# Reading an antibody interface on a DUF1292 protein

Our target is a DUF1292 domain-containing protein from Bacillales, and our binder is an antibody Fv.

Target sequence: MKKRIKVTIADFTHLTENLNNPEELALYEAANGNTYDAEIEHDGYAIVDVTDEDYIELAPGEYQLMIEEWTNAGQIGERTLQTMSDPADDKALLYRTVDKEGTEIQAPQSLPKQVVELVANTWFGKKAKKIEE

Starting binder: VH: DVQLQESGPSLVKPSQTLSLTCSVTGDSVRFKSLSWIRKFPGNRLEYMGYVNLKGETSYNPSLKSRISITRDTSKNQYYLDLNSVTTEDTATYYCANQRLDYWGQGTLVTVSA VL: DIVLTQSPATLSVTPGNSVSLSCRASQSVGNVLHWYQQKSHESPRLLIKYASTLESGIPSRFSGSGSGTDFTLSINSVETEDFGMYFCQQSSSENKTFGGGTKLEIK

The site spans a helical region, including H14, N18, E23, E24 and Y28, and strands bearing E39, E41, I47, D49, D54, Y55 and E57. Loops contribute N20, N21, H42 and D43.

Binder residues carry H: for the heavy chain or L: for the light chain, while target residues have no prefix. Numbering is sequential along each chain. Every structure and binding outcome here is computed rather than measured. Each mutant is compared with the current lead, initially the starting binder.

## 1. H:K32I/H:Y50T

Is H:K32I/H:Y50T predicted to bind more or less tightly than the current lead? Less tightly.

In the lead, H:K32 of CDR-H1 lies against E24 and Y28, and H:Y50 of CDR-H2 hydrogen-bonds to D43. The mutant cannot be placed reliably on the target. Losing a positive charge and a long hydrogen-bond donor near acidic residues could both matter, and we cannot separate them.

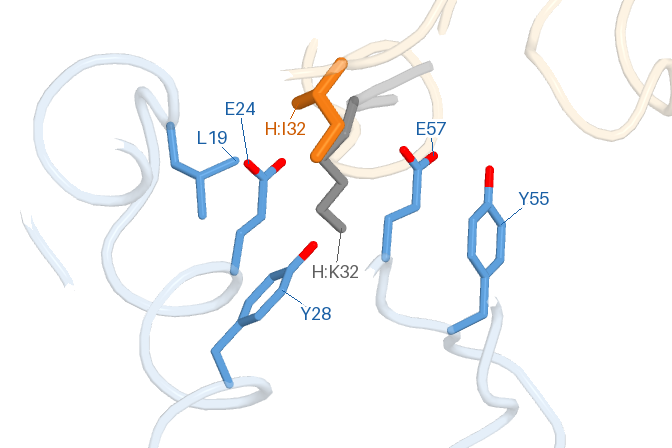
H:K32I near target E24 and Y28, with the old side chain gray, the new one orange and target residues blue. Only one of the repeated predictions is pictured each time, with dashes for its possible hydrogen bonds; only those that persist from model to model count as bonds in the text.

## 2. H:F31Y

How does H:F31Y affect the computed favorability of binding? It stays about the same.

This CDR-H1 phenylalanine only grazes E24, and tyrosine only grazes N20, while H:V29 gains contact with E24. The added hydroxyl apparently finds little to do. We keep the lead.

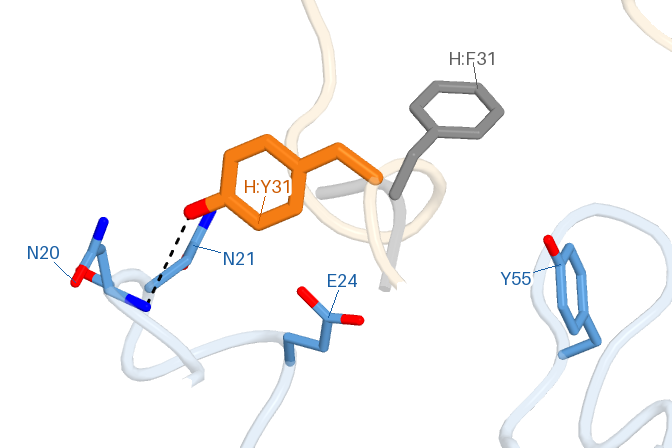
H:F31Y with target N20, N21, E24 and Y55.

## 3. H:R99K/L:V32Q

Would H:R99K/L:V32Q disrupt predicted binding? No, it greatly enhances it, and this mutant becomes the current lead.

In CDR-H3, lysine keeps arginine's salt bridge to D49 and its packing against I47 and Y55, but gives up E39. H:Q98 also loses contact with I47. In CDR-L1, L:32 merely brushes M1 before and after.

The gains appear in CDR-H1: H:R30 pairs with E23, H:K32 pairs with D54, and the H:F31 backbone hydrogen-bonds to E24. Perhaps the Fv settles differently, though neither substitution can take the credit alone.

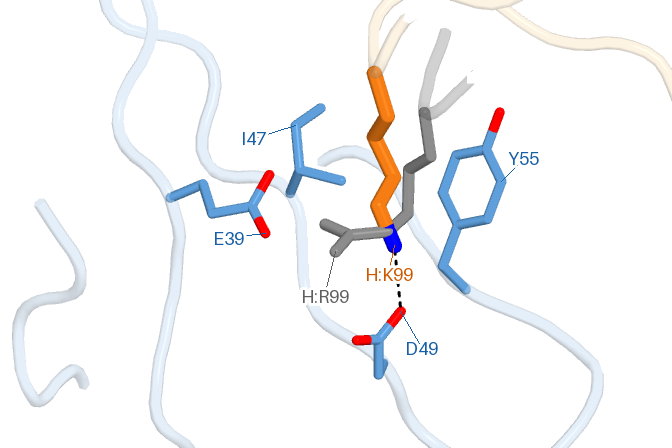
H:R99K with target E39, I47, D49 and Y55.

## 4. H:L53K/H:E56F

If we introduce H:L53K/H:E56F, should we expect improvement? No, expect a large decline.

Both positions are in CDR-H2. In the lead, H:L53 rests against H14 and makes a backbone hydrogen bond to N18, while H:E56 scarcely reaches Y45. The mutant has no dependable modelled position. Lysine may suit the leucine's niche poorly, but the new aromatic ring could also be responsible.

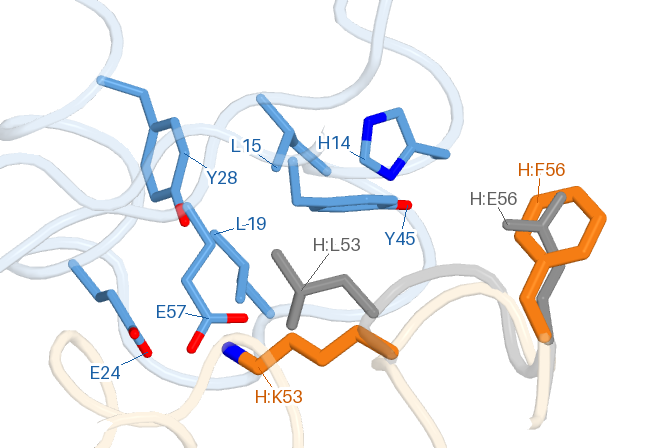
H:L53K/H:E56F laid onto the earlier design's pose, near target H14, L15, Y28 and Y45.

## 5. H:K32Y

Would H:K32Y be a step backward? Yes, predicted binding worsens.

Tyrosine keeps the hydrogen bond to the Y55 backbone and lies against L19, Y28, Y55 and E57. However, lysine's salt bridges to E24 and D54 disappear, as do the backbone hydrogen bonds from H:V29 to N21 and H:F31 to E24. Broader packing seems a poor trade for charge pairing and a well-seated loop.

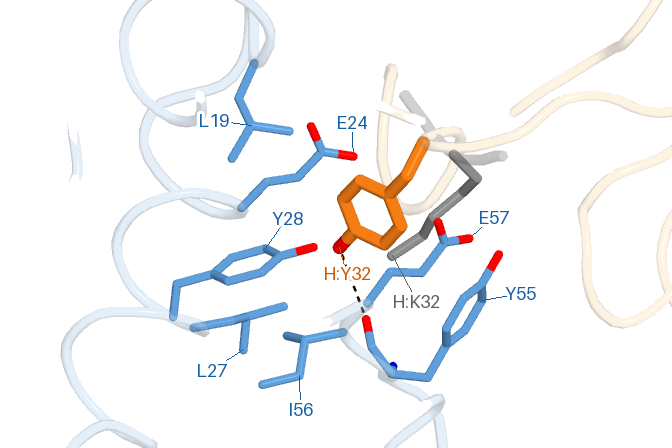
H:K32Y with target L19, E24, Y28, Y55 and E57.

## 6. H:R30K/H:Y50D

Does H:R30K/H:Y50D undermine what the current lead does well? Yes, the prediction is weaker binding.

H:R30 forms salt bridges with E23 and D54, whereas the shorter lysine only touches D54. Aspartate at H:50 loses the hydrogen bond to D43 and finds no lasting partner, plausibly because like charges repel. H:K32 also loses its D54 salt bridge. Either substitution could account for the decline.

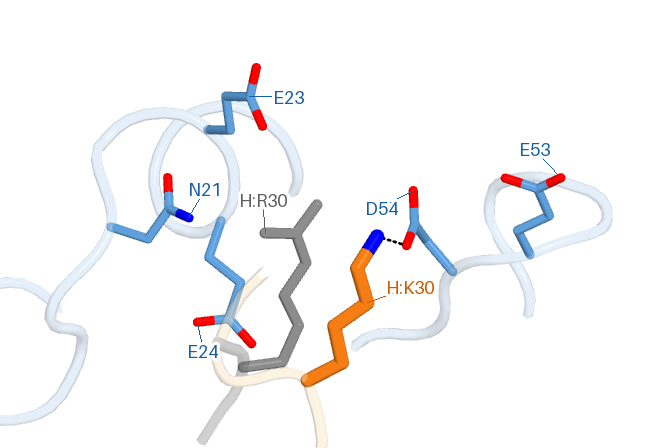
H:R30K with target E23, E24 and D54.

## 7. H:Q98V

Should H:Q98V bind more or less tightly than the current lead? More tightly, by prediction, so we carry it forward.

Glutamine at this CDR-H3 position lies against E41. Valine keeps that contact and adds I47 and Y55. Its compact, nonpolar side chain probably suits this hydrophobic patch better than a flexible amide does.

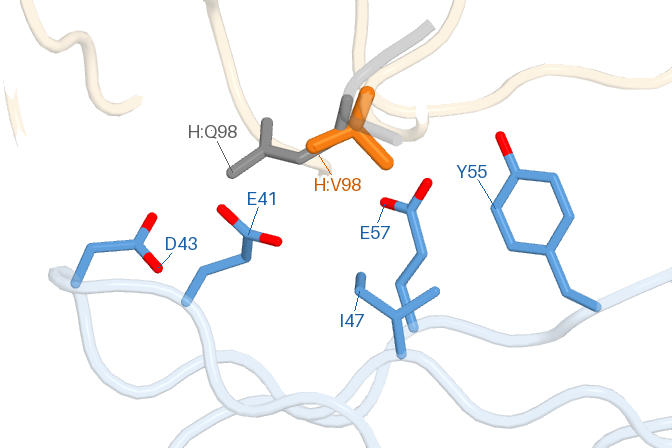
H:Q98V with target E41, I47 and Y55.

## 8. L:E94L

What does L:E94L do to the computed favorability of binding? It falls sharply.

The CDR-L3 glutamate sits against H42, and with leucine there the complex cannot be modelled with confidence. A polar partner may suit that histidine, but the packing contact alone does not explain so large an effect.

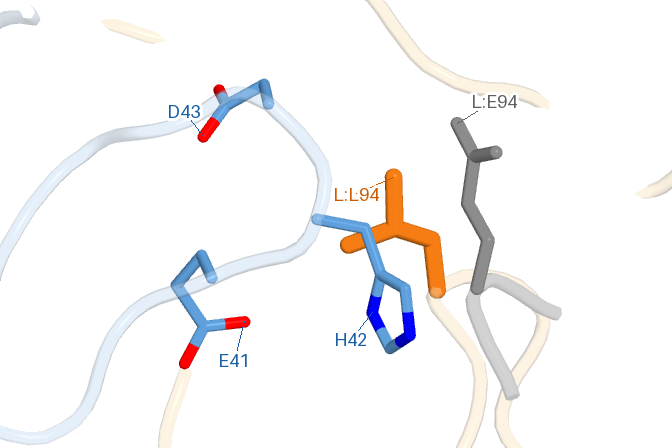
L:E94L laid onto the earlier design's pose, beside target E41, H42 and D43.

## 9. H:S28R/L:Y50F

Would H:S28R/L:Y50F disrupt binding in the model? Yes, severely.

In the lead, H:S28 of CDR-H1 hydrogen-bonds to N21 and E23, while L:Y50 of CDR-L2 touches and hydrogen-bonds to E39. Both hydroxyls are removed, and no trustworthy arrangement emerges. Arginine may be too large for the serine's place, and phenylalanine cannot supply the bond to E39. Their separate costs are unknown.

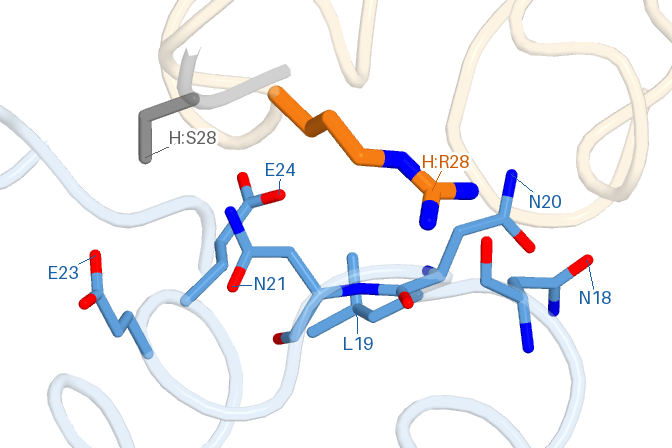
H:S28R laid onto the earlier design's pose, near target N21, E23 and E24.

## 10. H:V29H/H:K99Y

Should we expect H:V29H/H:K99Y to improve the binder? No, expect a steep decline.

The lead's H:V29 bonds to N21 through its backbone, and H:K99 runs past I47 and Y55 to pair with D49. The mutant's placement is uncertain. Tyrosine cannot make that salt bridge, and histidine might reshape CDR-H1, so both are suspects.

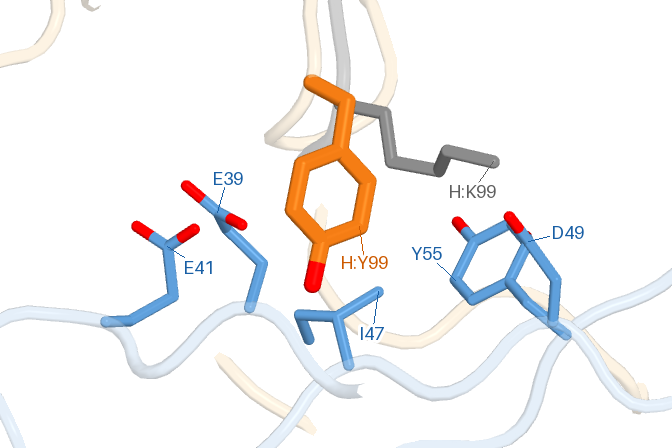
H:K99Y laid onto the earlier design's pose, near target I47, D49 and Y55.

## 11. H:S28R/L:K96R

Would H:S28R/L:K96R set the binder back? Yes, predicted binding is much worse.

Arginine again replaces the serine that bonds to N21 and E23. In CDR-L3, L:K96 forms a salt bridge with E41, and its replacement keeps the charge but changes the shape. No reliable complex results. Both mutants containing H:S28R fare badly, which casts suspicion on it without isolating it.

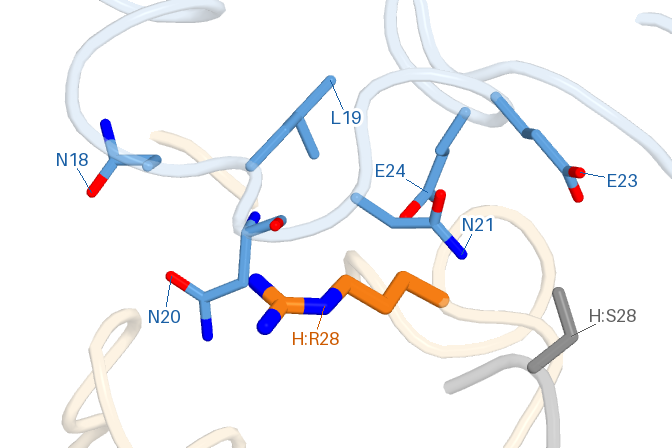
H:S28R laid onto the earlier design's pose, with target N20, N21 and E23.

## 12. H:F31I/L:Y50R

Does H:F31I/L:Y50R erode the current lead's modelled binding? Yes, it does.

Isoleucine at H:31 loses the backbone hydrogen bond to E24. Arginine at L:50 turns the hydrogen bond with E39 into a salt bridge, but also meets the positively charged K2. Meanwhile H:R30 loses its bridges to E23 and D54, and framework H:R71 its hydrogen bond to N18. The new charge pair seems insufficient to offset all this.

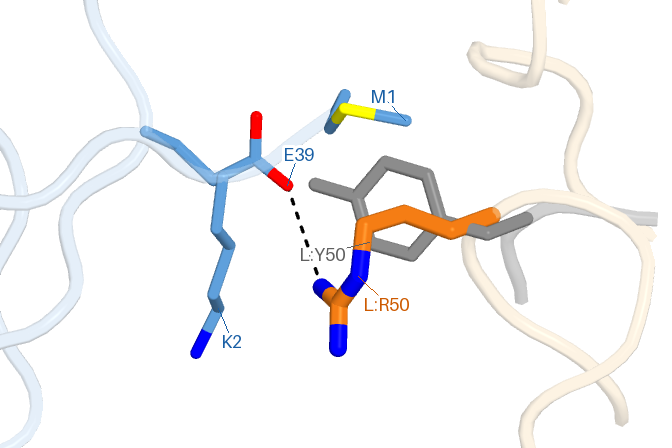
L:Y50R with target M1, K2 and E39.

## 13. H:L53R/H:K54R

Is H:L53R/H:K54R expected to bind more or less tightly than the current lead? Far less tightly.

Both original CDR-H2 residues lie against H14, and the H:L53 backbone bonds to N18. The mutant finds no convincing position. As in mutant 4, a long cation replaces the leucine, suggesting that this spot prefers a nonpolar group, though each case includes another substitution.

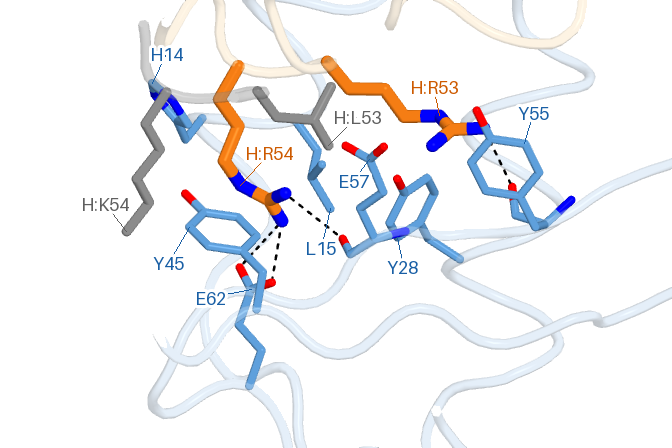
H:L53R/H:K54R laid onto the earlier design's pose, near target H14, L15 and Y28.

## 14. H:Y50K

How does the computed favorability of binding respond to H:Y50K? It goes up, and this mutant becomes the current lead.

Tyrosine touches and hydrogen-bonds to D43, whereas lysine forms salt bridges with both E41 and D43. This acidic corner appears to reward a positive charge, consistent with the poorer mutants that carried threonine or aspartate here.

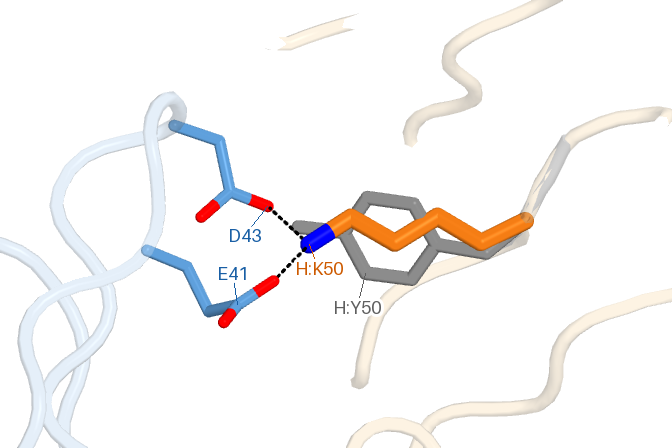
H:Y50K with target E41 and D43.

## 15. H:K32Y

With H:V98 and H:K50 in place, would H:K32Y disrupt predicted binding? Yes, it weakens again.

Tyrosine contacts L19, E24, Y28, Y55 and E57 and keeps the bond to the Y55 backbone. H:R30 gains a bond to the E53 backbone but leaves E24, and H:L53 gains packing against N18. Yet the salt bridges to E24 and D54 vanish, along with the backbone bonds of H:V29 and H:F31. The repetition strengthens the case for lysine.

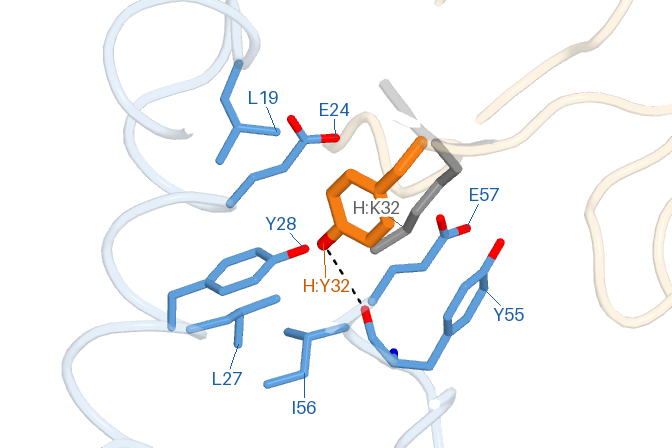
H:K32Y with target L19, E24, Y28, Y55 and E57.

## 16. H:N97H

If we introduce H:N97H, should we expect a better binder? No, expect a major decline.

This CDR-H3 asparagine hardly touches Y55, while histidine packs against it and forms a hydrogen bond. H:F31, H:K32 and H:K99 gain contacts with Y55, L19 and E39, respectively. But H:V29 and H:F31 lose their backbone bonds, and H:K32 its D54 salt bridge. The larger ring may shift how CDR-H1 meets the target.

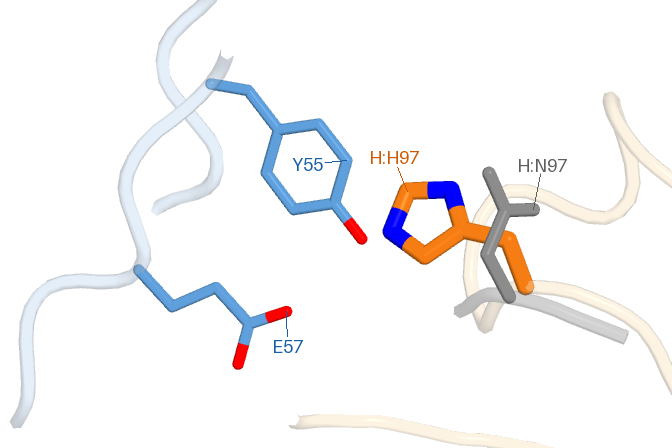
H:N97H with target Y55 and E57.

## What this target asks of a binder

The best design is mutant 14, which carries H:Y50K/H:Q98V/H:R99K/L:V32Q. It is predicted to bind far better than the start, with moderate confidence in its modelled interface.

Final binder: VH: DVQLQESGPSLVKPSQTLSLTCSVTGDSVRFKSLSWIRKFPGNRLEYMGKVNLKGETSYNPSLKSRISITRDTSKNQYYLDLNSVTTEDTATYYCANVKLDYWGQGTLVTVSA VL: DIVLTQSPATLSVTPGNSVSLSCRASQSVGNQLHWYQQKSHESPRLLIKYASTLESGIPSRFSGSGSGTDFTLSINSVETEDFGMYFCQQSSSENKTFGGGTKLEIK

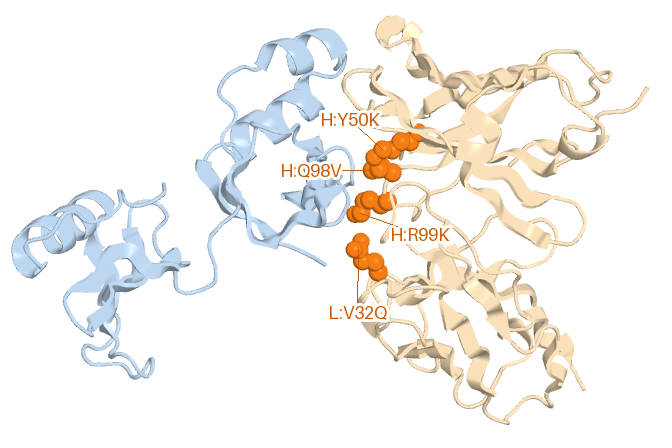
The final complex, with the target pale blue, the binder pale orange and side chains that differ from the start as orange spheres.

The predictions favor positive charges placed directly against acidic residues: H:K32 at E24 and D54, and H:K50 at E41 and D43. The final model also pairs H:R30 with D54, H:K99 with D49 and L:K96 with E41, though these positions were never varied alone.

They favor a compact nonpolar residue at H:98 against I47 and Y55, and retaining asparagine at H:97 and glutamate at L:94. Less directly, they support leucine at H:53 beside H14 and the hydroxyl-bearing H:S28 and L:Y50 at E23 and E39. H:S33 bonds to E57 but remains untested.

They disfavor aromatic rings at H:32 or H:97 and, more tentatively, long cations at H:28, H:53 or L:50 and an acid at H:50. Above all, they favor preserving the CDR-H1 backbone bonds to N21 and E24, since mutants that add packing while losing those bonds are consistently predicted to bind less well.